# Designing a minibinder against an HTH lacI-type domain-containing protein

The target is an HTH lacI-type domain-containing protein.

Target sequence: MATIKDIAQRAGVSVSTASRALNDNPRISQATRLKVKRVASELNYQPNYNAQNLTRGESNMVGLVFPVTSDTAPANPFHIDLMRGISSALKPLQYEMVVAIAPNPQELLASVKSMVTQSKIHNFLVFYTMANDPVTAYLRKNGLNFVVIGRPTAQHHDRFVDNDNVKAGQVATEQLLTRHGARHPLFIESGDNWTYELARRDGYRQCMTAHRLPALTWAASRDTGISQFLDHHPEVDGIVCADDILYGRLNRDLQRYDLPTVCFNNSRLMGMLLHESERVDLQPRELGRAAVELLFNSRKDHQLVDFRIYD

Starting binder: DRDREFRRAVRELLDELASWLRRGIISRRTLEFFIEELIQLARYLGFRDEVHAEAFIEQVYEFIDDARFRNQ

The two are predicted to dock like this:
Amino acid sequence: MATIKDIAQRAGVSVSTASRALNDNPRISQATRLKVKRVASELNYQPNYNAQNLTRGESNMVGLVFPVTSDTAPANPFHIDLMRGISSALKPLQYEMVVAIAPNPQELLASVKSMVTQSKIHNFLVFYTMANDPVTAYLRKNGLNFVVIGRPTAQHHDRFVDNDNVKAGQVATEQLLTRHGARHPLFIESGDNWTYELARRDGYRQCMTAHRLPALTWAASRDTGISQFLDHHPEVDGIVCADDILYGRLNRDLQRYDLPTVCFNNSRLMGMLLHESERVDLQPRELGRAAVELLFNSRKDHQLVDFRIYD
Amino acid sequence: DRDREFRRAVRELLDELASWLRRGIISRRTLEFFIEELIQLARYLGFRDEVHAEAFIEQVYEFIDDARFRNQ
Repeated sequence: MATIKDIAQRAGVSVSTASRALNDNPRISQATRLKVKRVASELNYQPNYNAQNLTRGESNMVGLVFPVTSDTAPANPFHIDLMRGISSALKPLQYEMVVAIAPNPQELLASVKSMVTQSKIHNFLVFYTMANDPVTAYLRKNGLNFVVIGRPTAQHHDRFVDNDNVKAGQVATEQLLTRHGARHPLFIESGDNWTYELARRDGYRQCMTAHRLPALTWAASRDTGISQFLDHHPEVDGIVCADDILYGRLNRDLQRYDLPTVCFNNSRLMGMLLHESERVDLQPRELGRAAVELLFNSRKDHQLVDFRIYD
Repeated sequence: DRDREFRRAVRELLDELASWLRRGIISRRTLEFFIEELIQLARYLGFRDEVHAEAFIEQVYEFIDDARFRNQ
């Protein structure tokens, strides 16, 4: 991300002069203002809102909105790493984040409204929206700046950062087929139809189809217990688990089968608690950094962040 | 050893949450929500390694009682 220091260096002026020129300070010559603005455009620089925010009654804070439905905490360590990435990316911009979490949708929306009206927060990062998400609807209606972390519905064309979860599901499954020689991997999901889980399942299915192997899924919310299921499916020789919190809930029951497993998310704490598995690292700190970059760069509709598999 | 590394990871996490509270990034209510979620997570995962689950829960309760957390 280009900084004011990068602009100053390329334009051959001090950081103070570059900042004043970008804010149309009349004590800076027109020639210098035009040069600095041209360099800023060439570097795709977005101006810092600090002085402009004070003039418009805006704060230098970013509201970070957690999903209500994650109150069962399937991604708590993931959220913390994501917040670390956001905080780190905001620091050079002289912004701070402020978190909104609530036990129900009404309180969450009220908290966001209070952030807008009382704290003058006009920039938001919103986790995992729903089709009729009241927080993003409020932000959109009121012309506030926001980016979704996750995949929003296409209905509103909201800007977002996400991983390519279909590709991640594909690669996770390929890992089992090629590295572990699995022929009948089971895809484990919550059954709650989270978009990221569905995308990972689609990737699994695409990989199985490409190898001409039958797909098999198990869902915690709708199927019998995993031990009973596996006892009736002795052909299962590997596991792709859609989420590490879900894998943690099943950990004890799965241990006795000793199946090679690829599991999504790779937080340090979860890795110490879970039975050995290969992990898909969704790079939550990079997701946070990319979300901040997109929030202040109006030229992009979205950004996808790479993933990695570790064993 | 693995127990020492686990306890260090938990302590580092809790210290960061305390820092976020002091900086106003999270409210005390938000911190309490995060703490409750971490305890629930440990209870779900404790069956794999009861020693690590109990150690995690103890560190979380110790953190809750810590004067740094209470006063920040």

All structures and binding outcomes here are computed predictions, and none has been measured.

## Variant 1: L13P, F34I and L41K

In the starting binder, Leu13 on helix 1 rests against target Ile80. On helix 2, Phe34 meets target Phe66, Met83 and Ile101, and Leu41 meets target Pro77 and Ile245.

Relative to the start, this variant is predicted to bind far worse, so the start remains the running best. No reliable pose emerges. Proline may disrupt the helix, isoleucine may underfill the ring's space, and lysine may bury a charge, but these effects cannot be separated.

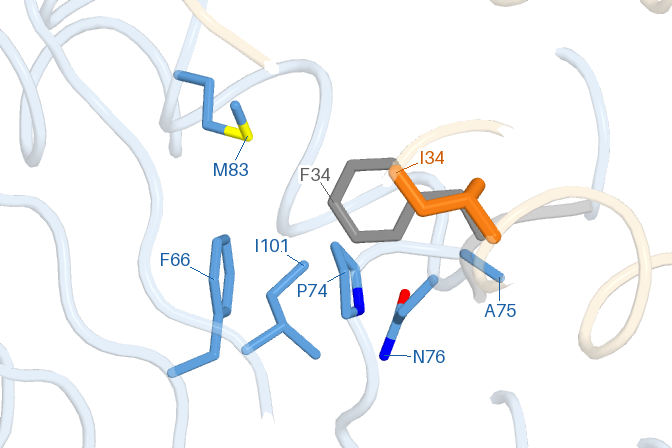
F34I near target Phe66, Met83 and Ile101, with the old side chain gray, the new one orange and target residues blue. Here and below, any dashes link polar atoms that lie close in one sampled model; the text follows the consensus of the predictions, so the two can differ.

## Variant 2: E37M

Binder Glu37, on helix 2, touches target Ala73 and has no charged partner across the interface.

The predicted effect on binding is favorable, and this becomes the running best. Met37 lies along target Ala75, Asn76 and Pro77, although binder Leu41 loses target Ile245. A flexible, nonpolar side chain probably suits this uncharged stretch better than a carboxylate does.

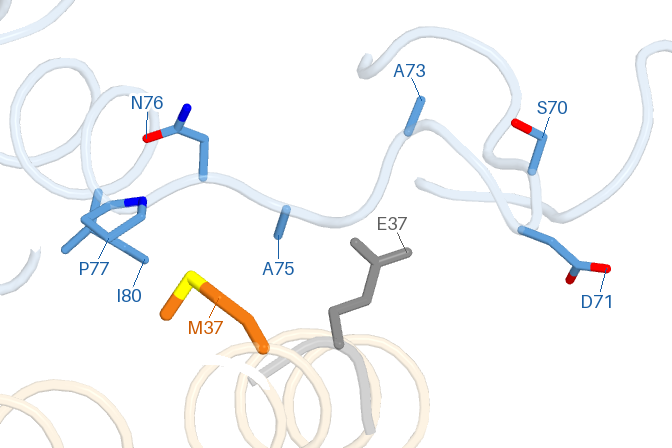
E37M beside target Ala73, Ala75, Asn76 and Pro77.

## Variant 3: E16Q

Binder Glu16, on helix 1, lies against target Arg84 and forms a salt bridge with it.

Judged against the running best, the modelled hold is about the same, and the change is not kept. Gln16 hydrogen-bonds to that arginine, which suggests that a neutral polar group can stand in for the charge.

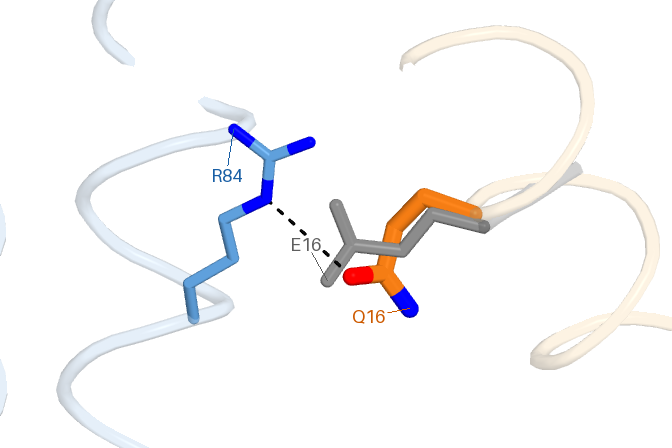
E16Q beside target Arg84, with the old binder laid onto the new pose.

## Variant 4: L13D, E16Q and Y44W

On binder helix 1, Leu13 touches target Ile80 and Glu16 pairs with target Arg84. Tyr44, on helix 2, leans on target Arg249.

Together, these changes raise predicted affinity, and all three join Met37 in the running best. Asp13 keeps the Ile80 contact and takes over the salt bridge to Arg84, which Gln16 still touches. Trp44 spreads across target Ile245, Gly248 and Arg249, while binder Ala9 and Val10 reach target Leu269. Since E16Q alone makes little difference, the relocated charge, the broader ring or both probably account for the gain.

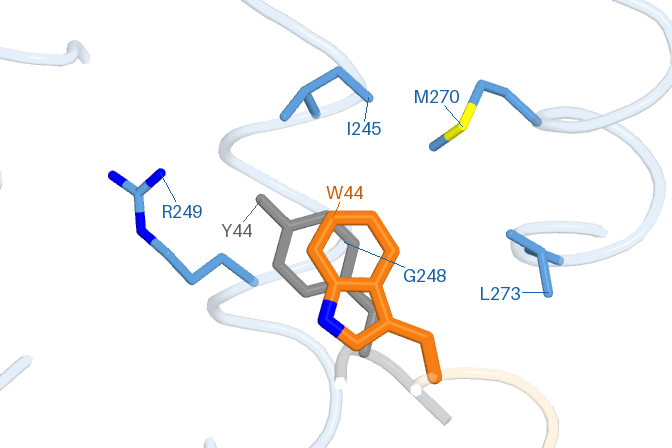
Y44W near target Ile245, Gly248 and Arg249.

## Variant 5: Q16G

Binder Gln16 now rests against target Arg84.

Relative to the running best, Q16G is expected to bind worse and is dropped. Gly16 makes no lasting target contact, and the pose shifts. Glycine removes the side chain and tends to destabilize helices, so either effect could contribute.

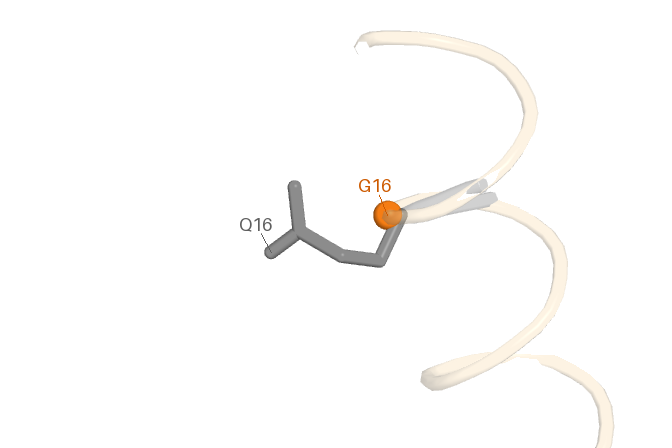
Q16G, with the old binder laid onto the new pose and no target residue near enough to draw.

## Variant 6: R2E, Q16E and L17V

Along binder helix 1, Arg2 touches and hydrogen-bonds to target His275, Gln16 meets target Arg84, and Leu17 grazes target Ile80.

The computed effect on binding is unfavorable, so the running best stands. Glu2 has no stable partner, Glu16 restores its salt bridge to Arg84, and Val17 still only grazes Ile80. Losing the histidine contact is a plausible cost, as is valine's poor fit to helices, but neither is isolated.

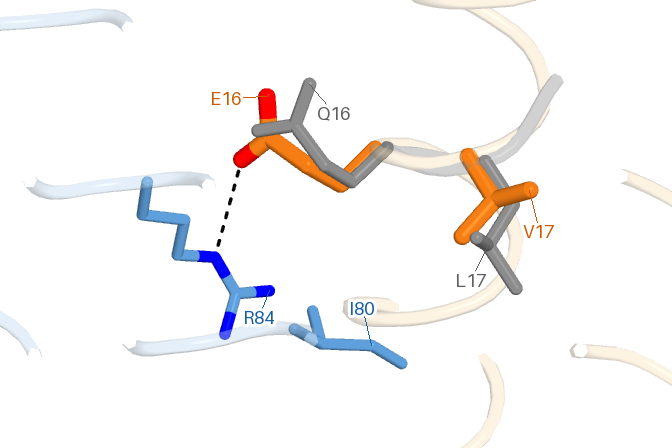
Q16E and L17V near target Ile80 and Arg84.

## Variant 7: V10D

Binder Val10, on helix 1, sits against target Leu269.

The predicted hold is looser than that of the running best, and valine stays. Asp10 forms a salt bridge with target Arg268, but binder Ala9 loses target Leu269 and binder Leu41 loses target Met270. The new charge pair apparently cannot repay the disturbed hydrophobic packing.

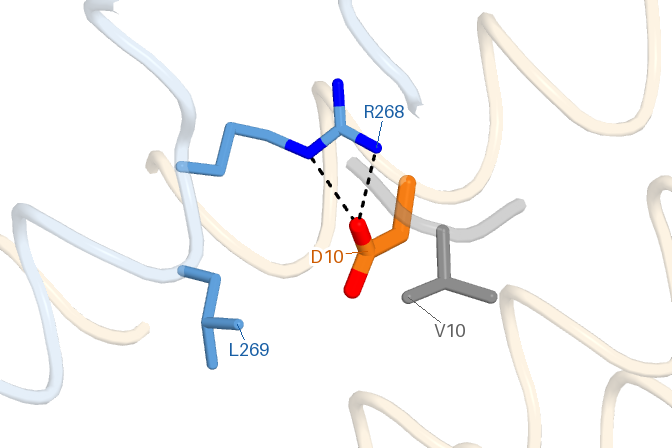
V10D beside target Arg268 and Leu269.

## Variant 8: E5D and L38F

Binder Glu5, on helix 1, just brushes target Met272, and Leu38, on helix 2, just brushes target Leu269.

Predicted affinity is essentially neither gained nor lost, and neither change is kept. Asp5 and Phe38 each make fuller contact with the same partner as before, so closer packing need not improve a design.

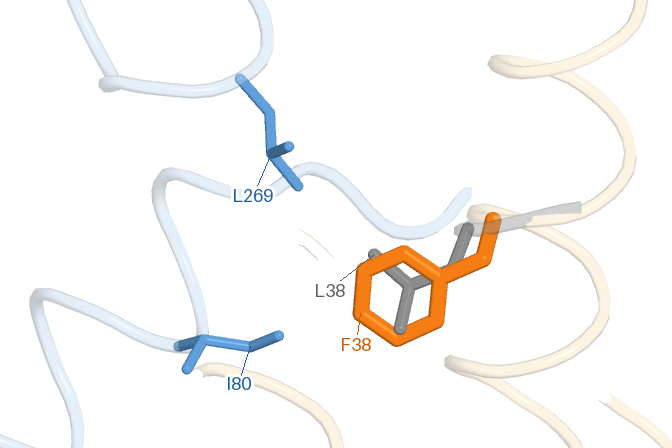
L38F near target Ile80 and Leu269.

## Variant 9: I25S

Ile25, in the binder loop between helices 1 and 2, touches target Met97 and shares a backbone hydrogen bond with target Val99.

Relative to the running best, I25S is predicted to bind about equally well and is set aside. Ser25 keeps both interactions and adds a hydrogen bond to the Met97 backbone. That bond may offset the loss of nonpolar bulk.

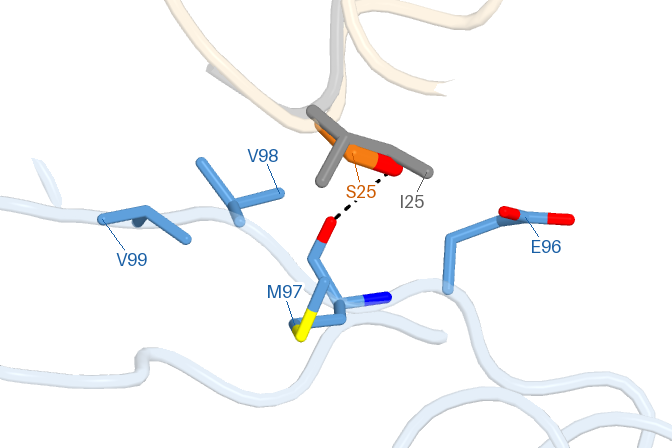
I25S along target Glu96, Met97, Val98 and Val99.

## Variant 10: R23M and L41I

Binder Arg23, on helix 1, forms a salt bridge with target Glu96. Binder Leu41 now nestles among target Pro77, Leu269 and Met270.

The computed effect on binding is roughly null, leaving the running best unchanged. Met23 scarcely reaches Glu96, while Ile41 retains Pro77 and Met270. Unless the changes offset each other, this salt bridge seems dispensable and isoleucine an adequate substitute.

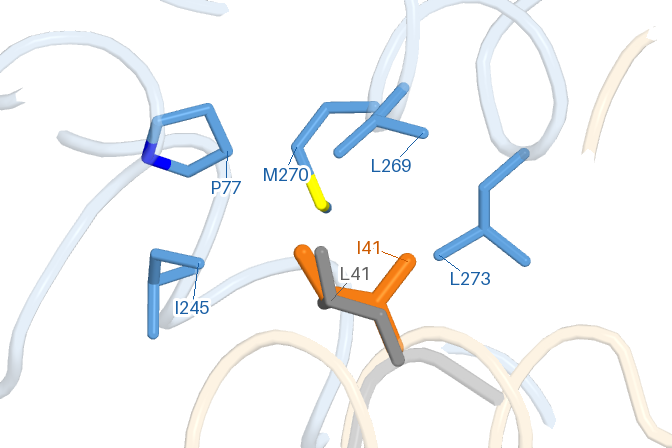
L41I among target Pro77, Leu269 and Met270.

## Variant 11: R29Y and L41F

On binder helix 2, Arg29 touches target Ile101 and Pro103 and pairs with target Glu107. Leu41 contacts target Pro77, Leu269 and Met270.

The modelled hold is about as firm as that of the running best, which stays. In a shifted pose, Tyr29 trades the salt bridge for a hydrogen bond to target Thr69 and added contact with target Tyr49 and Ala102. Phe41 adds target Ile245, but binder Ala9 and Val10 leave Leu269. Gains and losses may cancel.

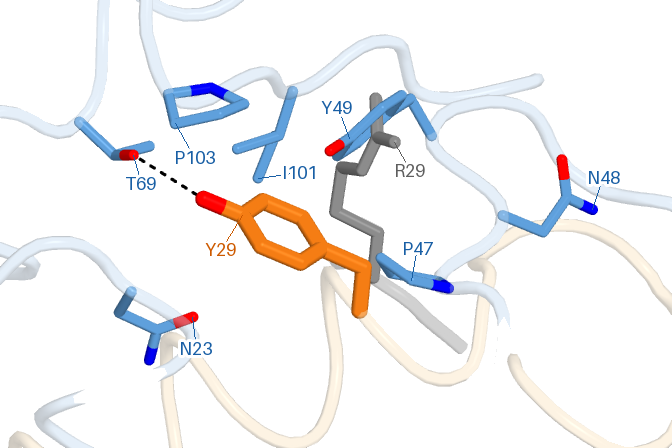
R29Y near target Tyr49, Thr69, Ile101 and Pro103, with the old binder laid onto the new pose.

## Variant 12: L17K, L38F and L41E

Binder Leu17 and Leu38 lightly touch target Ile80 and Leu269, respectively, while binder Leu41 occupies the target's patch around Pro77 and Met270.

With these changes, much predicted affinity is lost, and none is kept. The binder cannot be placed with confidence. L38F is tolerated in variant 8, so suspicion falls on the two charges replacing leucines. As in variant 1, a charge at position 41 would face nonpolar surroundings.

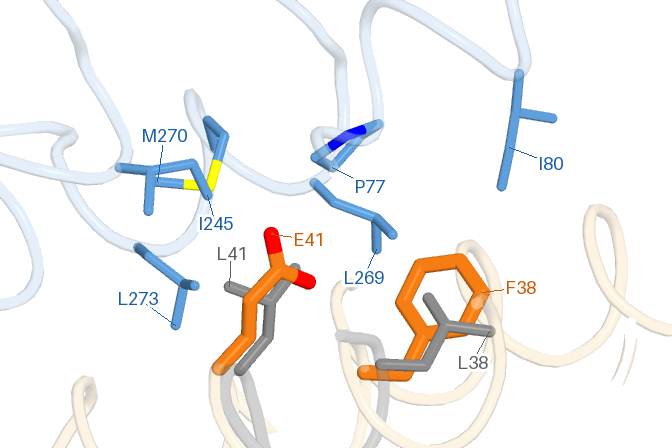
L41E and L38F near target Pro77, Ile80, Leu269 and Met270, with the variant laid onto the earlier design's pose.

## Variant 13: Q16M and W44Y

Binder Gln16 touches target Arg84, and binder Trp44 covers target Ile245, Gly248 and Arg249.

Relative to the running best, the pair is expected to bind worse and is discarded. Met16 still meets Arg84, but Tyr44 does not reach Ile245, and contacts elsewhere rearrange. This fits a benefit from the larger ring, as variant 4 suggests, although position 44 changes alone in neither case.

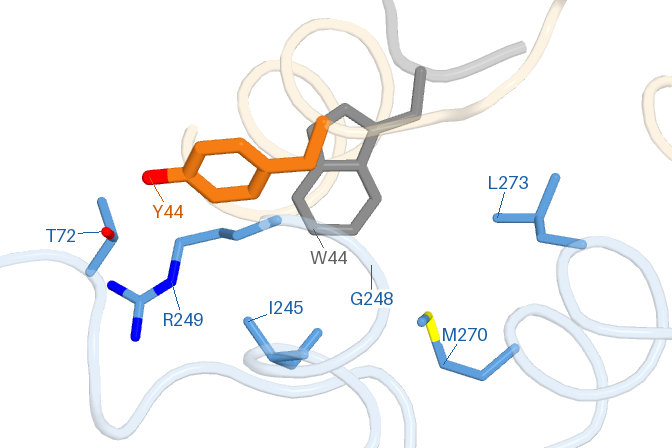
W44Y near target Ile245, Gly248 and Arg249.

## Variant 14: R2N, A9Y and G24N

On binder helix 1, Arg2 hydrogen-bonds to target His275, and Ala9 tucks against target Arg268 and Leu269. In the loop, Gly24 skims target Val98.

The predicted effect on binding is strongly unfavorable, and the running best stands. Without a dependable pose, contacts cannot explain the result. Tyrosine may be too large for alanine's space, though either asparagine could also contribute.

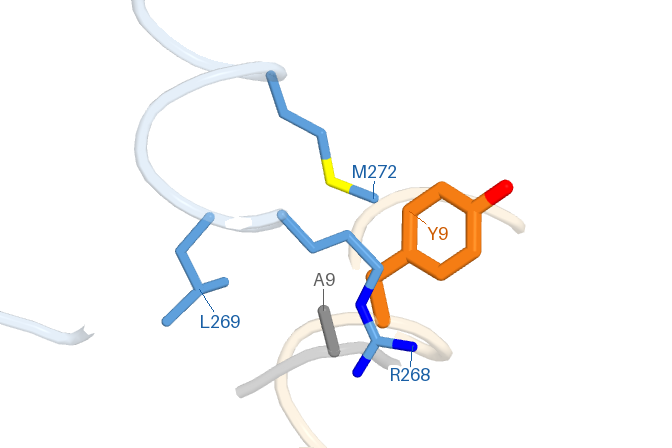
A9Y near target Arg268, Leu269 and Met272, with the variant laid onto the earlier design's pose.

## Variant 15: I25S and L45F

Binder Ile25 touches target Met97 and pairs with the backbone of target Val99. Leu45, on helix 2, rests on target Leu273.

Judged against the running best, the predicted hold is firmer, and both changes are kept. Ser25 again adds a hydrogen bond to the Met97 backbone, Phe45 stays on Leu273, and binder Trp20 gains packing and a hydrogen bond with target Ser87. Because I25S alone is about neutral, L45F probably matters, by itself or together with the serine. Its partner is unchanged, so the contacts do not clearly show why.

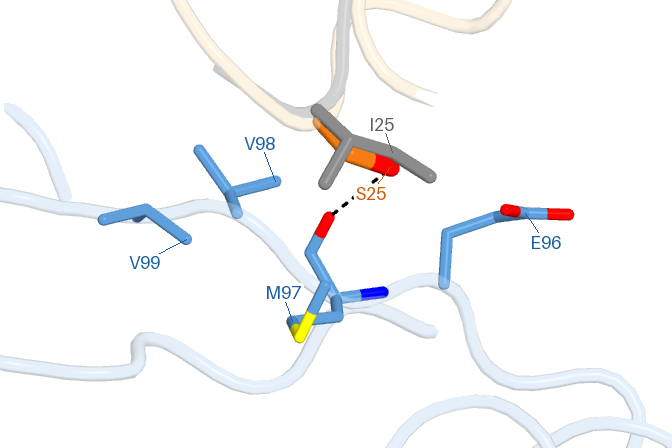
I25S beside the target strand from Glu96 to Val99.

## The final design

Variant 15 is the overall best, carrying L13D, E16Q, I25S, E37M, Y44W and L45F. It is predicted to bind far better than the start, and its interface is modelled with confidence.

Final binder: DRDREFRRAVREDLDQLASWLRRGSISRRTLEFFIEMLIQLARWFGFRDEVHAEAFIEQVYEFIDDARFRNQ

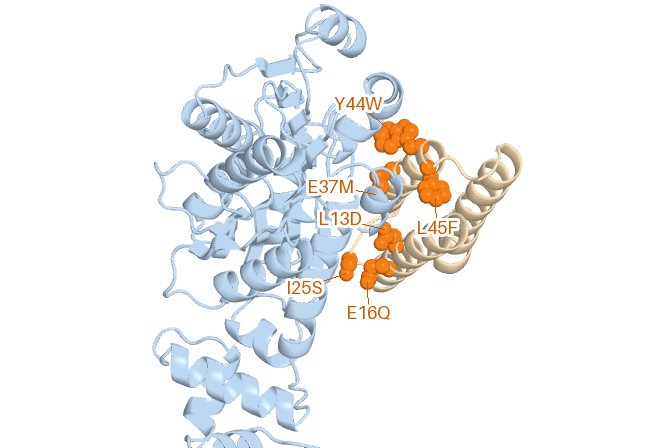
The whole final complex, with the target pale blue, the binder pale orange and side chains that differ from the start as orange spheres.

## What this target wants from a binder

The predictions favor a broad nonpolar interface. Binder Trp20 and Phe34 cover target Ile80 and Met83, while binder Phe6, Ala9, Val10 and Leu41 gather around target Leu269. The clearest single preference is methionine over glutamate at binder position 37, facing target Ala75 through Pro77. Position 41 appears to accept leucine, isoleucine or phenylalanine. Tryptophan at 44 and phenylalanine at 45 are favored too, on evidence from combined changes.

Among polar contacts, the favored design meets target Arg84 with aspartate at 13 and glutamine at 16. Its loop pairs backbone to backbone with target Val99, a bond that holds with either isoleucine or serine at 25.

The predictions argue against aspartate at binder position 10 and glycine at 16. More tentatively, they discourage charges at 17 and 41, proline at 13, a bulky residue at 9 and the loss of binder Arg2.